User: The target is a CopG family ribbon-helix-helix protein from the TACK group.

Target sequence: MANGKVKVTLNIDEDVIKKSEKILKEKNIPRSRIVESFLHYVGDPHLYCFSCGEKFYVSKAKVCPKCSFVKCTKCKNCSCKLTEQTSGAVFYMRKVYEDLIGGRVK

Starting nanobody sequence: QVQLQESGGGLVQPGGSLRLSCAASGSTFSTYIMGWYRQAPGKQRELVAAIASNGRAFYADSVKGRFTISRDNAKNTVYLQMNSLKPEDTAVYYCTAESMKDLPNYWGQGTQVTVSS

Structure prediction before any mutation:
């Protein structure tokens, strides 16, 4: 049903709009679609398991008490068996998400 | 649920050393990735170091070889040993506790480190 949409007004820095709109137009991505997809993701975040490739929702996963990373809901792997390099990659990739949610992107 | 208190900041000459401490209150310290961020005037906060509950550590390139992060899970405390300090290390240093599952992360109030002659 198309009738579930609402209109919202956003107050966004002019330079941010100019830079992002150029890229979105080049890629044929509607602004409303990217905003909606991000908000949907924020409401129920997911990850892909590095070991088995399973897509799983963070809300249904447990934290490993030994390494502090989440466990895959299917294979139960966390970062304990990963190399330091791979564990670092997982850790640093999450920093982008944390910056987005925390409003630390400038 | 987690409260963090930094200590150990101060004034030090270039080439000197400081050891920062961060005491955490909360029953879940051992499951968090503990970390240190810093913010210099006019700059964004940046990750300095982080340490997982199993002792695996992650460092910013700018501090590798000079800074060492460690944790004592029995005392709910994380440390940052800062050696060979440079003027560009001058910043407010913040302790953090984070879970790979949840946001937002927990932050301390910060402790000032000043490296100057």
């Amino acid at each position: 049903m198309a009738n579930g949409k609402v209109k919202v007004t956003l107050n966004i820095d002019e330079d941010v709009i100019k830079k992002s709109e150029k890229i979105l137009k080049e890629k044929n991505i509607p602004r409303s679609r990217i905003v909606e997809s991000f908000l949907h993701y924020v409401g129920d975040p997911h990850l892909y398991c590095f070991s088995c490739g399973e897509k799983f929702y963070v809300s249904k996963a447990k934290v490993c008490p030994k390494c502090s990373f989440v466990k895959c809901t299917k294979c139960k792997n966390c970062s304990c068996k990963l190399t330091e390099q791979t564990s670092g990659a997982v850790f640093y990739m999450r920093k982008v998400y944390e910056d987005l949610i925390g409003g630390r992107v400038k | 649920q987690v409260q963090l208190q930094e200590s150990g900041g101060g004034l030090v000459q270039p080439g000197g050393s400081l050891r920062l401490s961060c005491a955490a209150s909360g029953s879940t310290f051992s499951t968090y990735i503990m970390g240190w961020y810093r913010q210099a005037p006019g700059k964004q906060r940046e990750l300095v170091a982080a340490i997982a509950s199993n002792g695996r550590a992650f460092y910013a390139d700018s501090v590798k070889g000079r800074f060492t992060i460690s944790r004592d899970n029995a005392k709910n405390t994380v440390y940052l040993q800062m050696n060979s300090l440079k003027p560009e290390d001058t910043a407010v240093y913040y302790c953090t506790a984070e879970s790979m599952k949840d946001l937002p992360n927990y932050w301390g109030q910060g402790t000032q480190v000043t490296v100057s002659s």

Advisor: Every structure and outcome here is a computed prediction, and none rests on a binding measurement.

User: Numbering sequentially along each chain, does K101R in the binder's CDR3 tend to improve or spoil predicted binding?

Advisor: It is predicted to do neither, so the starting design remains the running best. Lys101 lies against the target's Val58, Ser59, Val63 and Val70 and hydrogen-bonds to the backbone of Ala61. Arginine keeps only the valine contacts. Its similarly long, positively charged side chain may be enough to compensate.

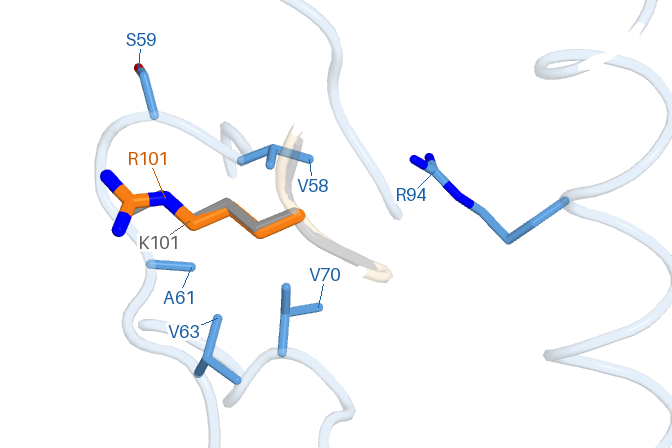
K101R beside target Val58, Ala61, Val63 and Val70, with the old side chain gray, the new one orange and target residues blue. The close-ups each come from a single predicted structure, whose polar contacts are dashed; the description keeps to bonds found in a majority of the models.

User: Does S53R, in CDR2, reduce computed affinity for the target?

Advisor: No, predicted affinity stays about the same, and serine is kept. Ser53 hydrogen-bonds to the backbone of the target's Pro65 to Ser68 loop and to the Ser68 side chain. Arginine merely grazes Pro65 and Lys66. Binder Tyr32 also loses its backbone bond to target Ser68, while binder Met100 gains contact there. The contacts do not explain why these losses cost so little.

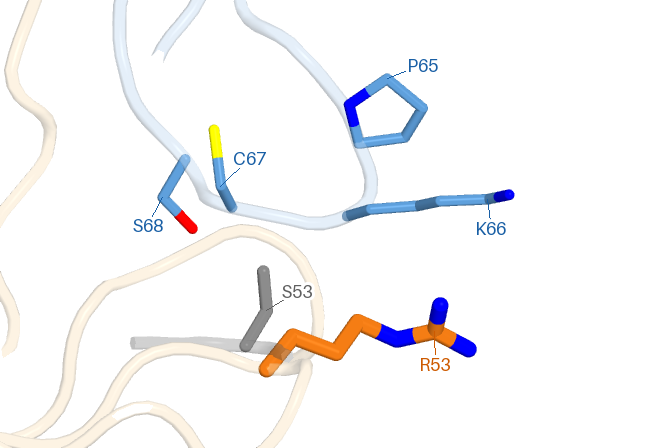
S53R beside target Pro65, Lys66, Cys67 and Ser68.

User: Is A50T, also in CDR2, predicted to make the association less stable?

Advisor: Yes, the modelled association is far less stable, so alanine stays. Ala50 rests its methyl group on the target's Phe91, whereas the threonine variant cannot be placed on the target with confidence. There may be no room for a larger side chain.

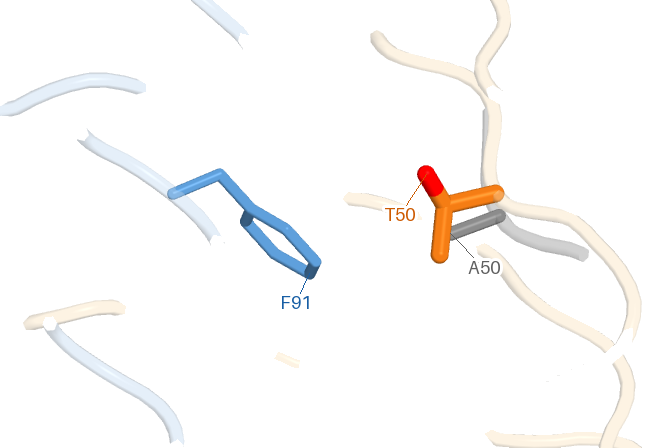
A50T beside target Phe91.

User: Relative to the running best, would L103M in CDR3 be expected to raise or lower binding?

Advisor: Neither, by prediction, and leucine is retained. Both side chains lie against Tyr97, Glu98 and Ile101 on a target helix, as suits an exchange between nonpolar residues of similar size.

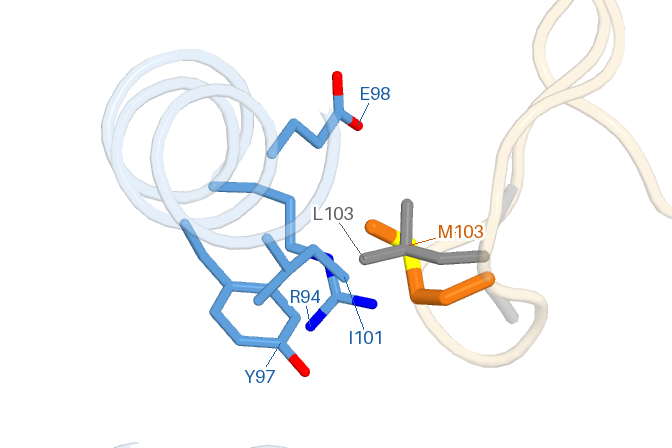
L103M beside target Tyr97, Glu98 and Ile101.

User: Does A50L tend to improve or spoil modelled binding?

Advisor: It is predicted to spoil it badly and is dropped. Alanine's contact with target Phe91 gives way to no reliable binding arrangement. Leucine is nonpolar and would ordinarily suit an aromatic neighbor, so size is the likelier problem.

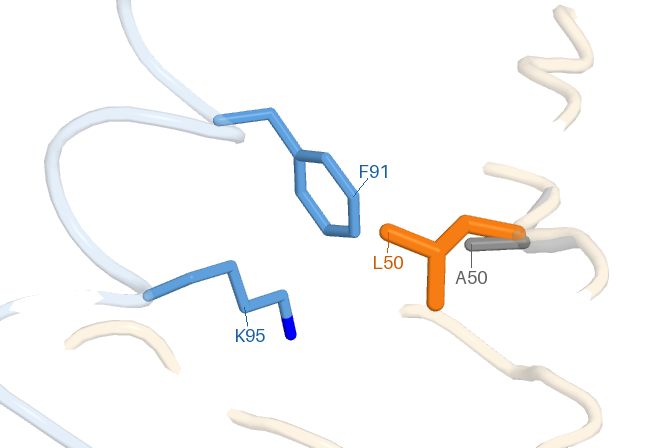
A50L near target Phe91 and Lys95, with the variant laid onto the earlier design's pose.

User: Does E98L, in the binder's CDR3, reduce computed affinity?

Advisor: No, it raises predicted affinity, and this design becomes the running best. The binder's Glu98 forms a salt bridge with target Lys95 but also sits close to the target's own Glu98. Leucine has no charge and only brushes that glutamate. Relief from like-charge repulsion plausibly outweighs the lost salt bridge.

Other contacts shift too. The binder's framework Tyr37 moves its hydrogen bond from target Lys95 to Asp99, and its Leu47 now meets Lys95. Binder Ser30 gains a backbone bond to target Ser68, while binder Ile33 loses contact with that serine.

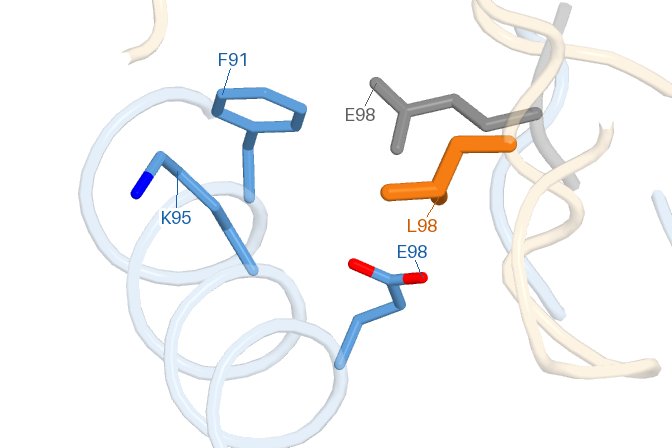
E98L beside target Phe91, Lys95 and Glu98.

User: Does A50Q make the modelled association less stable?

Advisor: Yes, it is predicted to be much less stable, and the running best stands. With glutamine replacing the methyl against target Phe91, no dependable complex emerges. Branched, nonpolar and flexible polar replacements all fare alike here, which suggests a tight space.

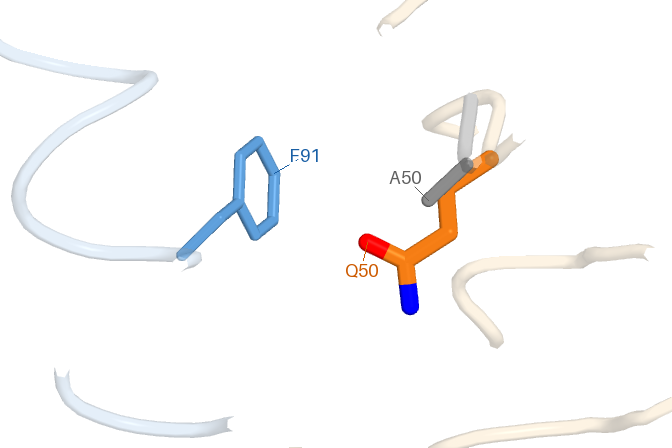
A50Q beside target Phe91.

User: Would S53D be expected to raise or lower binding?

Advisor: It is expected to lower it sharply, so serine stays. Serine's hydrogen bonds to the target's Pro65 to Ser68 loop give way to an uncertain placement of the whole binder. Aspartate cannot donate a side-chain hydrogen bond as serine can, and its negative charge may sit poorly near backbone carbonyls.

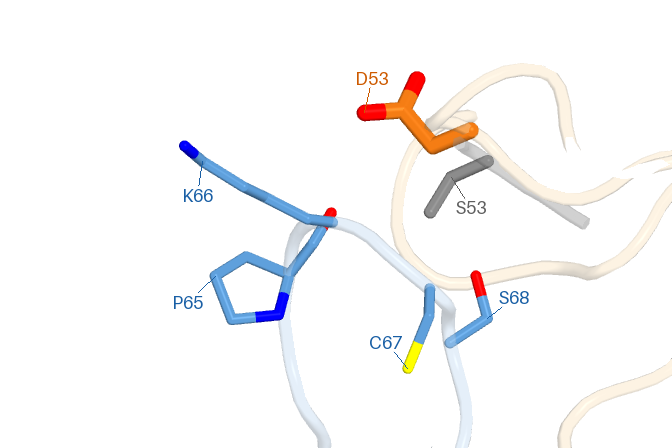
S53D beside target Pro65, Lys66, Cys67 and Ser68.

User: Does L103D tend to improve or spoil computed binding?

Advisor: It seems to do neither in the prediction, and it is not carried forward. In the running best, Leu103 touches target Arg94, Tyr97, Glu98 and Ile101. Aspartate makes no lasting contact, while binder Lys101 gains some with target Ala61. Since both methionine and aspartate are tolerated, leucine's packing probably contributes little.

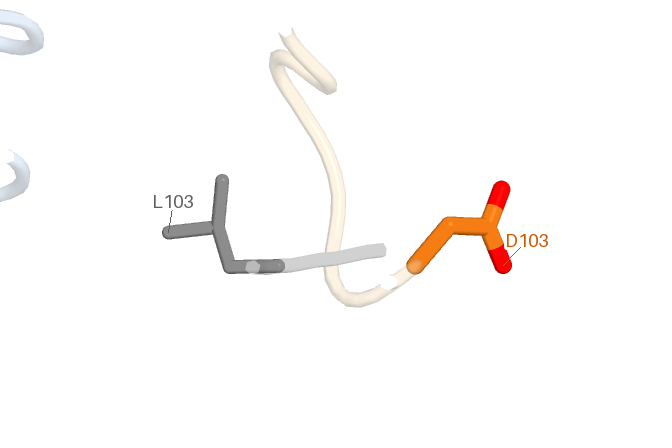
L103D, with the old binder laid onto the new pose and no target residue close enough to be drawn.

User: Is F58I, in CDR2, expected to reduce affinity?

Advisor: Yes, predicted affinity falls steeply, so phenylalanine is kept. Its ring spans the target's Phe69, Ser87, Gly88, Phe91 and Tyr92, while isoleucine reaches only Phe91 and Tyr92. The binder's framework also loses contacts: Tyr37 with target Asp99, Arg45 with Arg104, and Leu47 with Phe91. New contacts from binder Ile33 and Arg56 do not compensate. A broad, flat ring seems to suit this aromatic patch better than a branched chain.

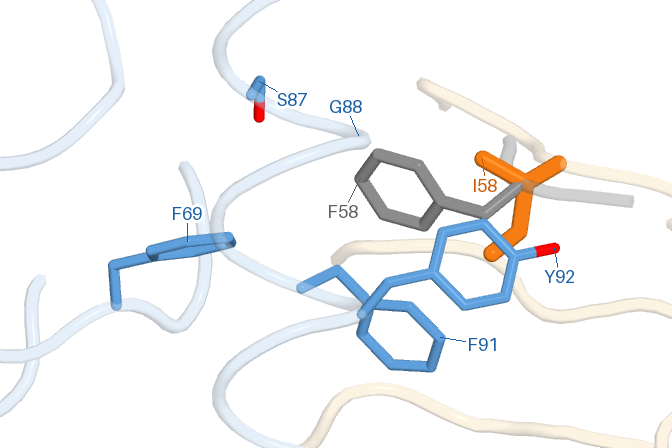
F58I beside target Phe69, Ser87, Gly88, Phe91 and Tyr92.

User: Does S30R, in CDR1, make the predicted association less stable?

Advisor: No, computed stability is about the same, and serine remains. Both residues touch target Pro65 and bond to target Ser68 through their backbone. Arginine adds a hydrogen bond to Pro65's backbone, perhaps worth little because a flexible side chain must be held still to make it.

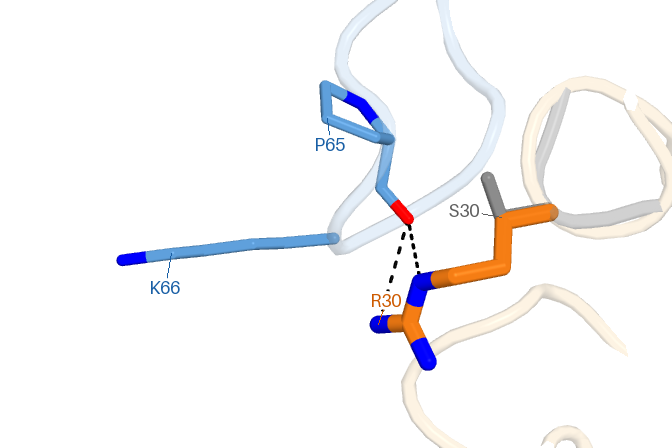
S30R beside target Pro65 and Lys66.

User: Would T31L, next door, be expected to raise or lower binding?

Advisor: It is predicted to raise it, and the running best now carries both E98L and T31L. In the preceding design, Thr31 touches only target Val63, while leucine reaches both Val63 and Pro65. The longer, wholly nonpolar side chain probably covers these hydrophobic loop residues more fully.

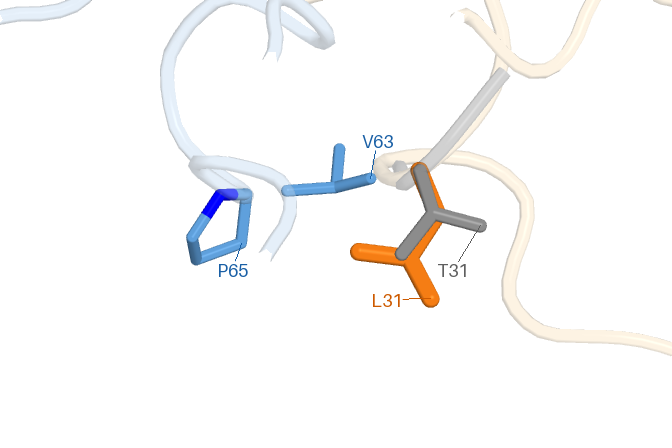
T31L beside target Val63 and Pro65.

User: Does Y32F, also in CDR1, tend to improve or spoil modelled binding?

Advisor: Neither is predicted, so tyrosine stays. This position hydrogen-bonds to target Ser68 through its backbone, and phenylalanine does the same. The tyrosine hydroxyl appears dispensable.

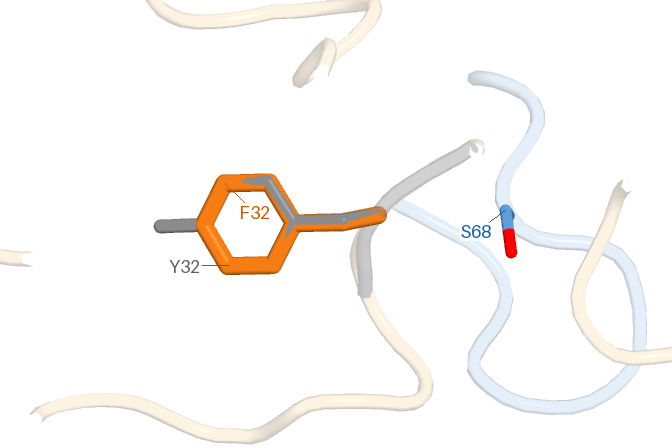
Y32F beside target Ser68.

User: Does S53W reduce computed affinity?

Advisor: Yes, it reduces predicted affinity and is set aside. Tryptophan leans on target Lys66 and keeps the backbone bond to Ser68, but serine's other hydrogen bonds to the loop disappear. Binder Leu103 also leaves target Arg94 and Ile101, while binder Arg56 and Met100 gain contacts with Ser79 and Phe91, respectively. The rigid ring may fit the loop poorly, though lost bonds alone cannot be the explanation, since arginine loses them too.

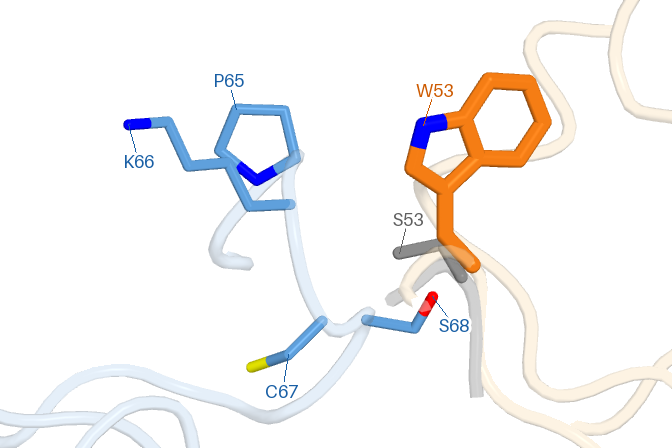
S53W beside target Pro65, Lys66, Cys67 and Ser68.

User: Is K101M predicted to make the association less stable?

Advisor: Yes, far less stable in the model, so lysine is retained. Methionine still touches target Ala61 and Val63 and picks up Val70, but loses Val58, Ser59 and the hydrogen bond to Ala61's backbone. Binder Ser30, Tyr37 and Gln44 also lose contacts with target Pro65, Asp99 and Lys106, respectively. Arginine is tolerated without that Ala61 bond, so a positive, polar tip may matter more than the particular bond.

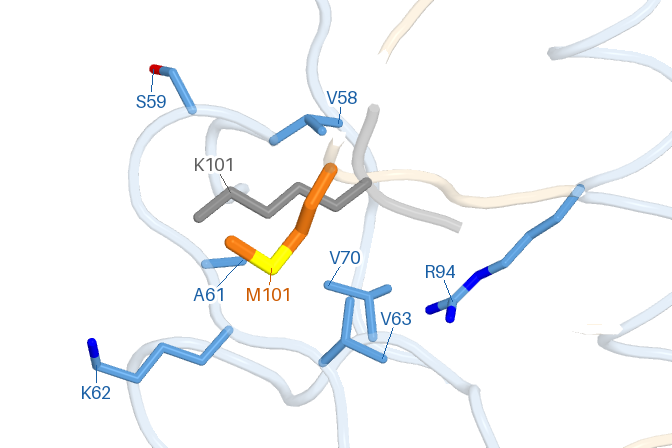
K101M beside target Val58, Ser59, Ala61, Val63 and Val70.

User: With Leu31 now beside it, would S30R be expected to raise or lower binding?

Advisor: Neither; predicted binding is about the same, and serine again stays. Arginine keeps the backbone bond to target Ser68 and trades packing against Pro65 for a hydrogen bond to its backbone, apparently an even exchange.

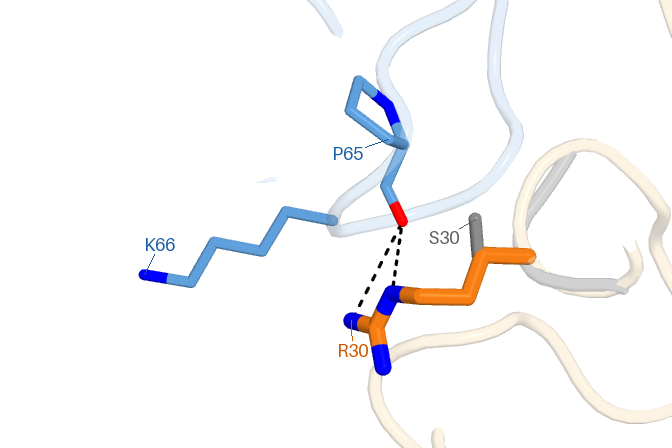
S30R beside target Pro65 and Lys66.

User: Does S53I tend to improve or spoil computed binding?

Advisor: It is predicted to spoil it severely, leaving the running best unchanged. Isoleucine touches target Lys66 and Cys67 but makes none of serine's hydrogen bonds. Binder Ser30 and Leu31 both lose target Pro65, and Tyr37 loses Asp99, although binder Arg56 gains a bond to target Ser79. A branched, nonpolar side chain may push against this loop, whereas flexible arginine might bend away.

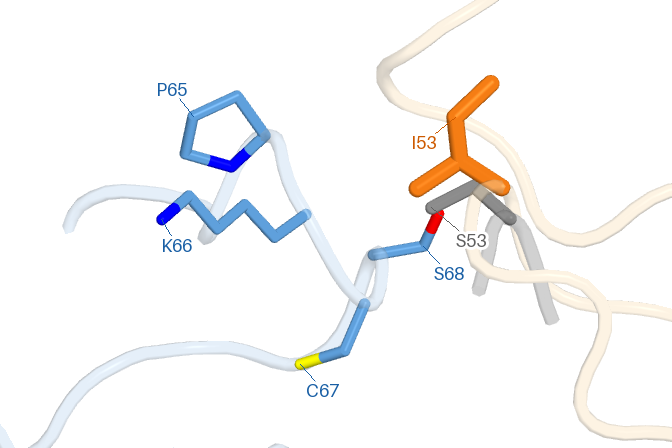
S53I beside target Pro65, Lys66, Cys67 and Ser68.

User: Which design is best overall?

Advisor: The one carrying T31L and E98L. Its predicted binding is far better than the starting design's, with moderate confidence in the modelled interface.

Final sequence: QVQLQESGGGLVQPGGSLRLSCAASGSTFSLYIMGWYRQAPGKQRELVAAIASNGRAFYADSVKGRFTISRDNAKNTVYLQMNSLKPEDTAVYYCTALSMKDLPNYWGQGTQVTVSS

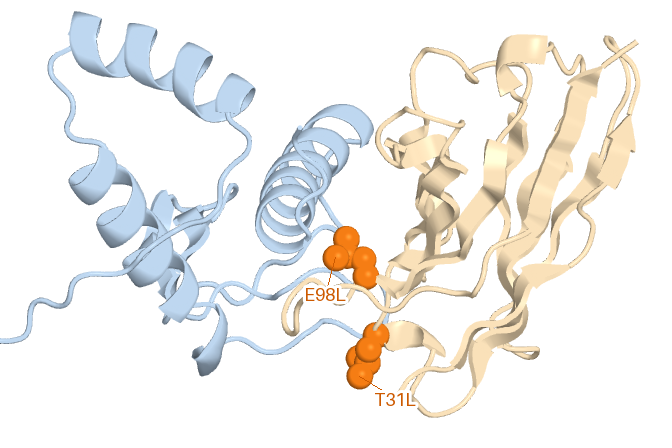
The whole final complex, with the target pale blue, the binder pale orange and the side chains that differ from the start as orange spheres.

User: What does this target want from a binder?

Advisor: The predictions favor a close fit around the target's Phe91 and Tyr92, with small Ala50 and aromatic Phe58 from the binder, flanked by its Ile33 and Leu47. At binder position 98 they favor leucine, which touches Phe91 in the final model and puts no negative charge near target Glu98.

Along the target's Val63 to Ser68 loop, they favor nonpolar Leu31 and small, hydrogen-bonding Ser53 from the binder, with backbone bonds from positions 30 and 32. Binder position 101 appears to need a long, positive side chain, either lysine or arginine. Binder positions 30, 32 and 103 tolerate the replacements tried without predicted gain.

The predictions argue against enlarging position 50, swapping the ring at 58 for isoleucine, keeping glutamate at 98, putting methionine at 101, or placing aspartate, isoleucine or tryptophan at 53.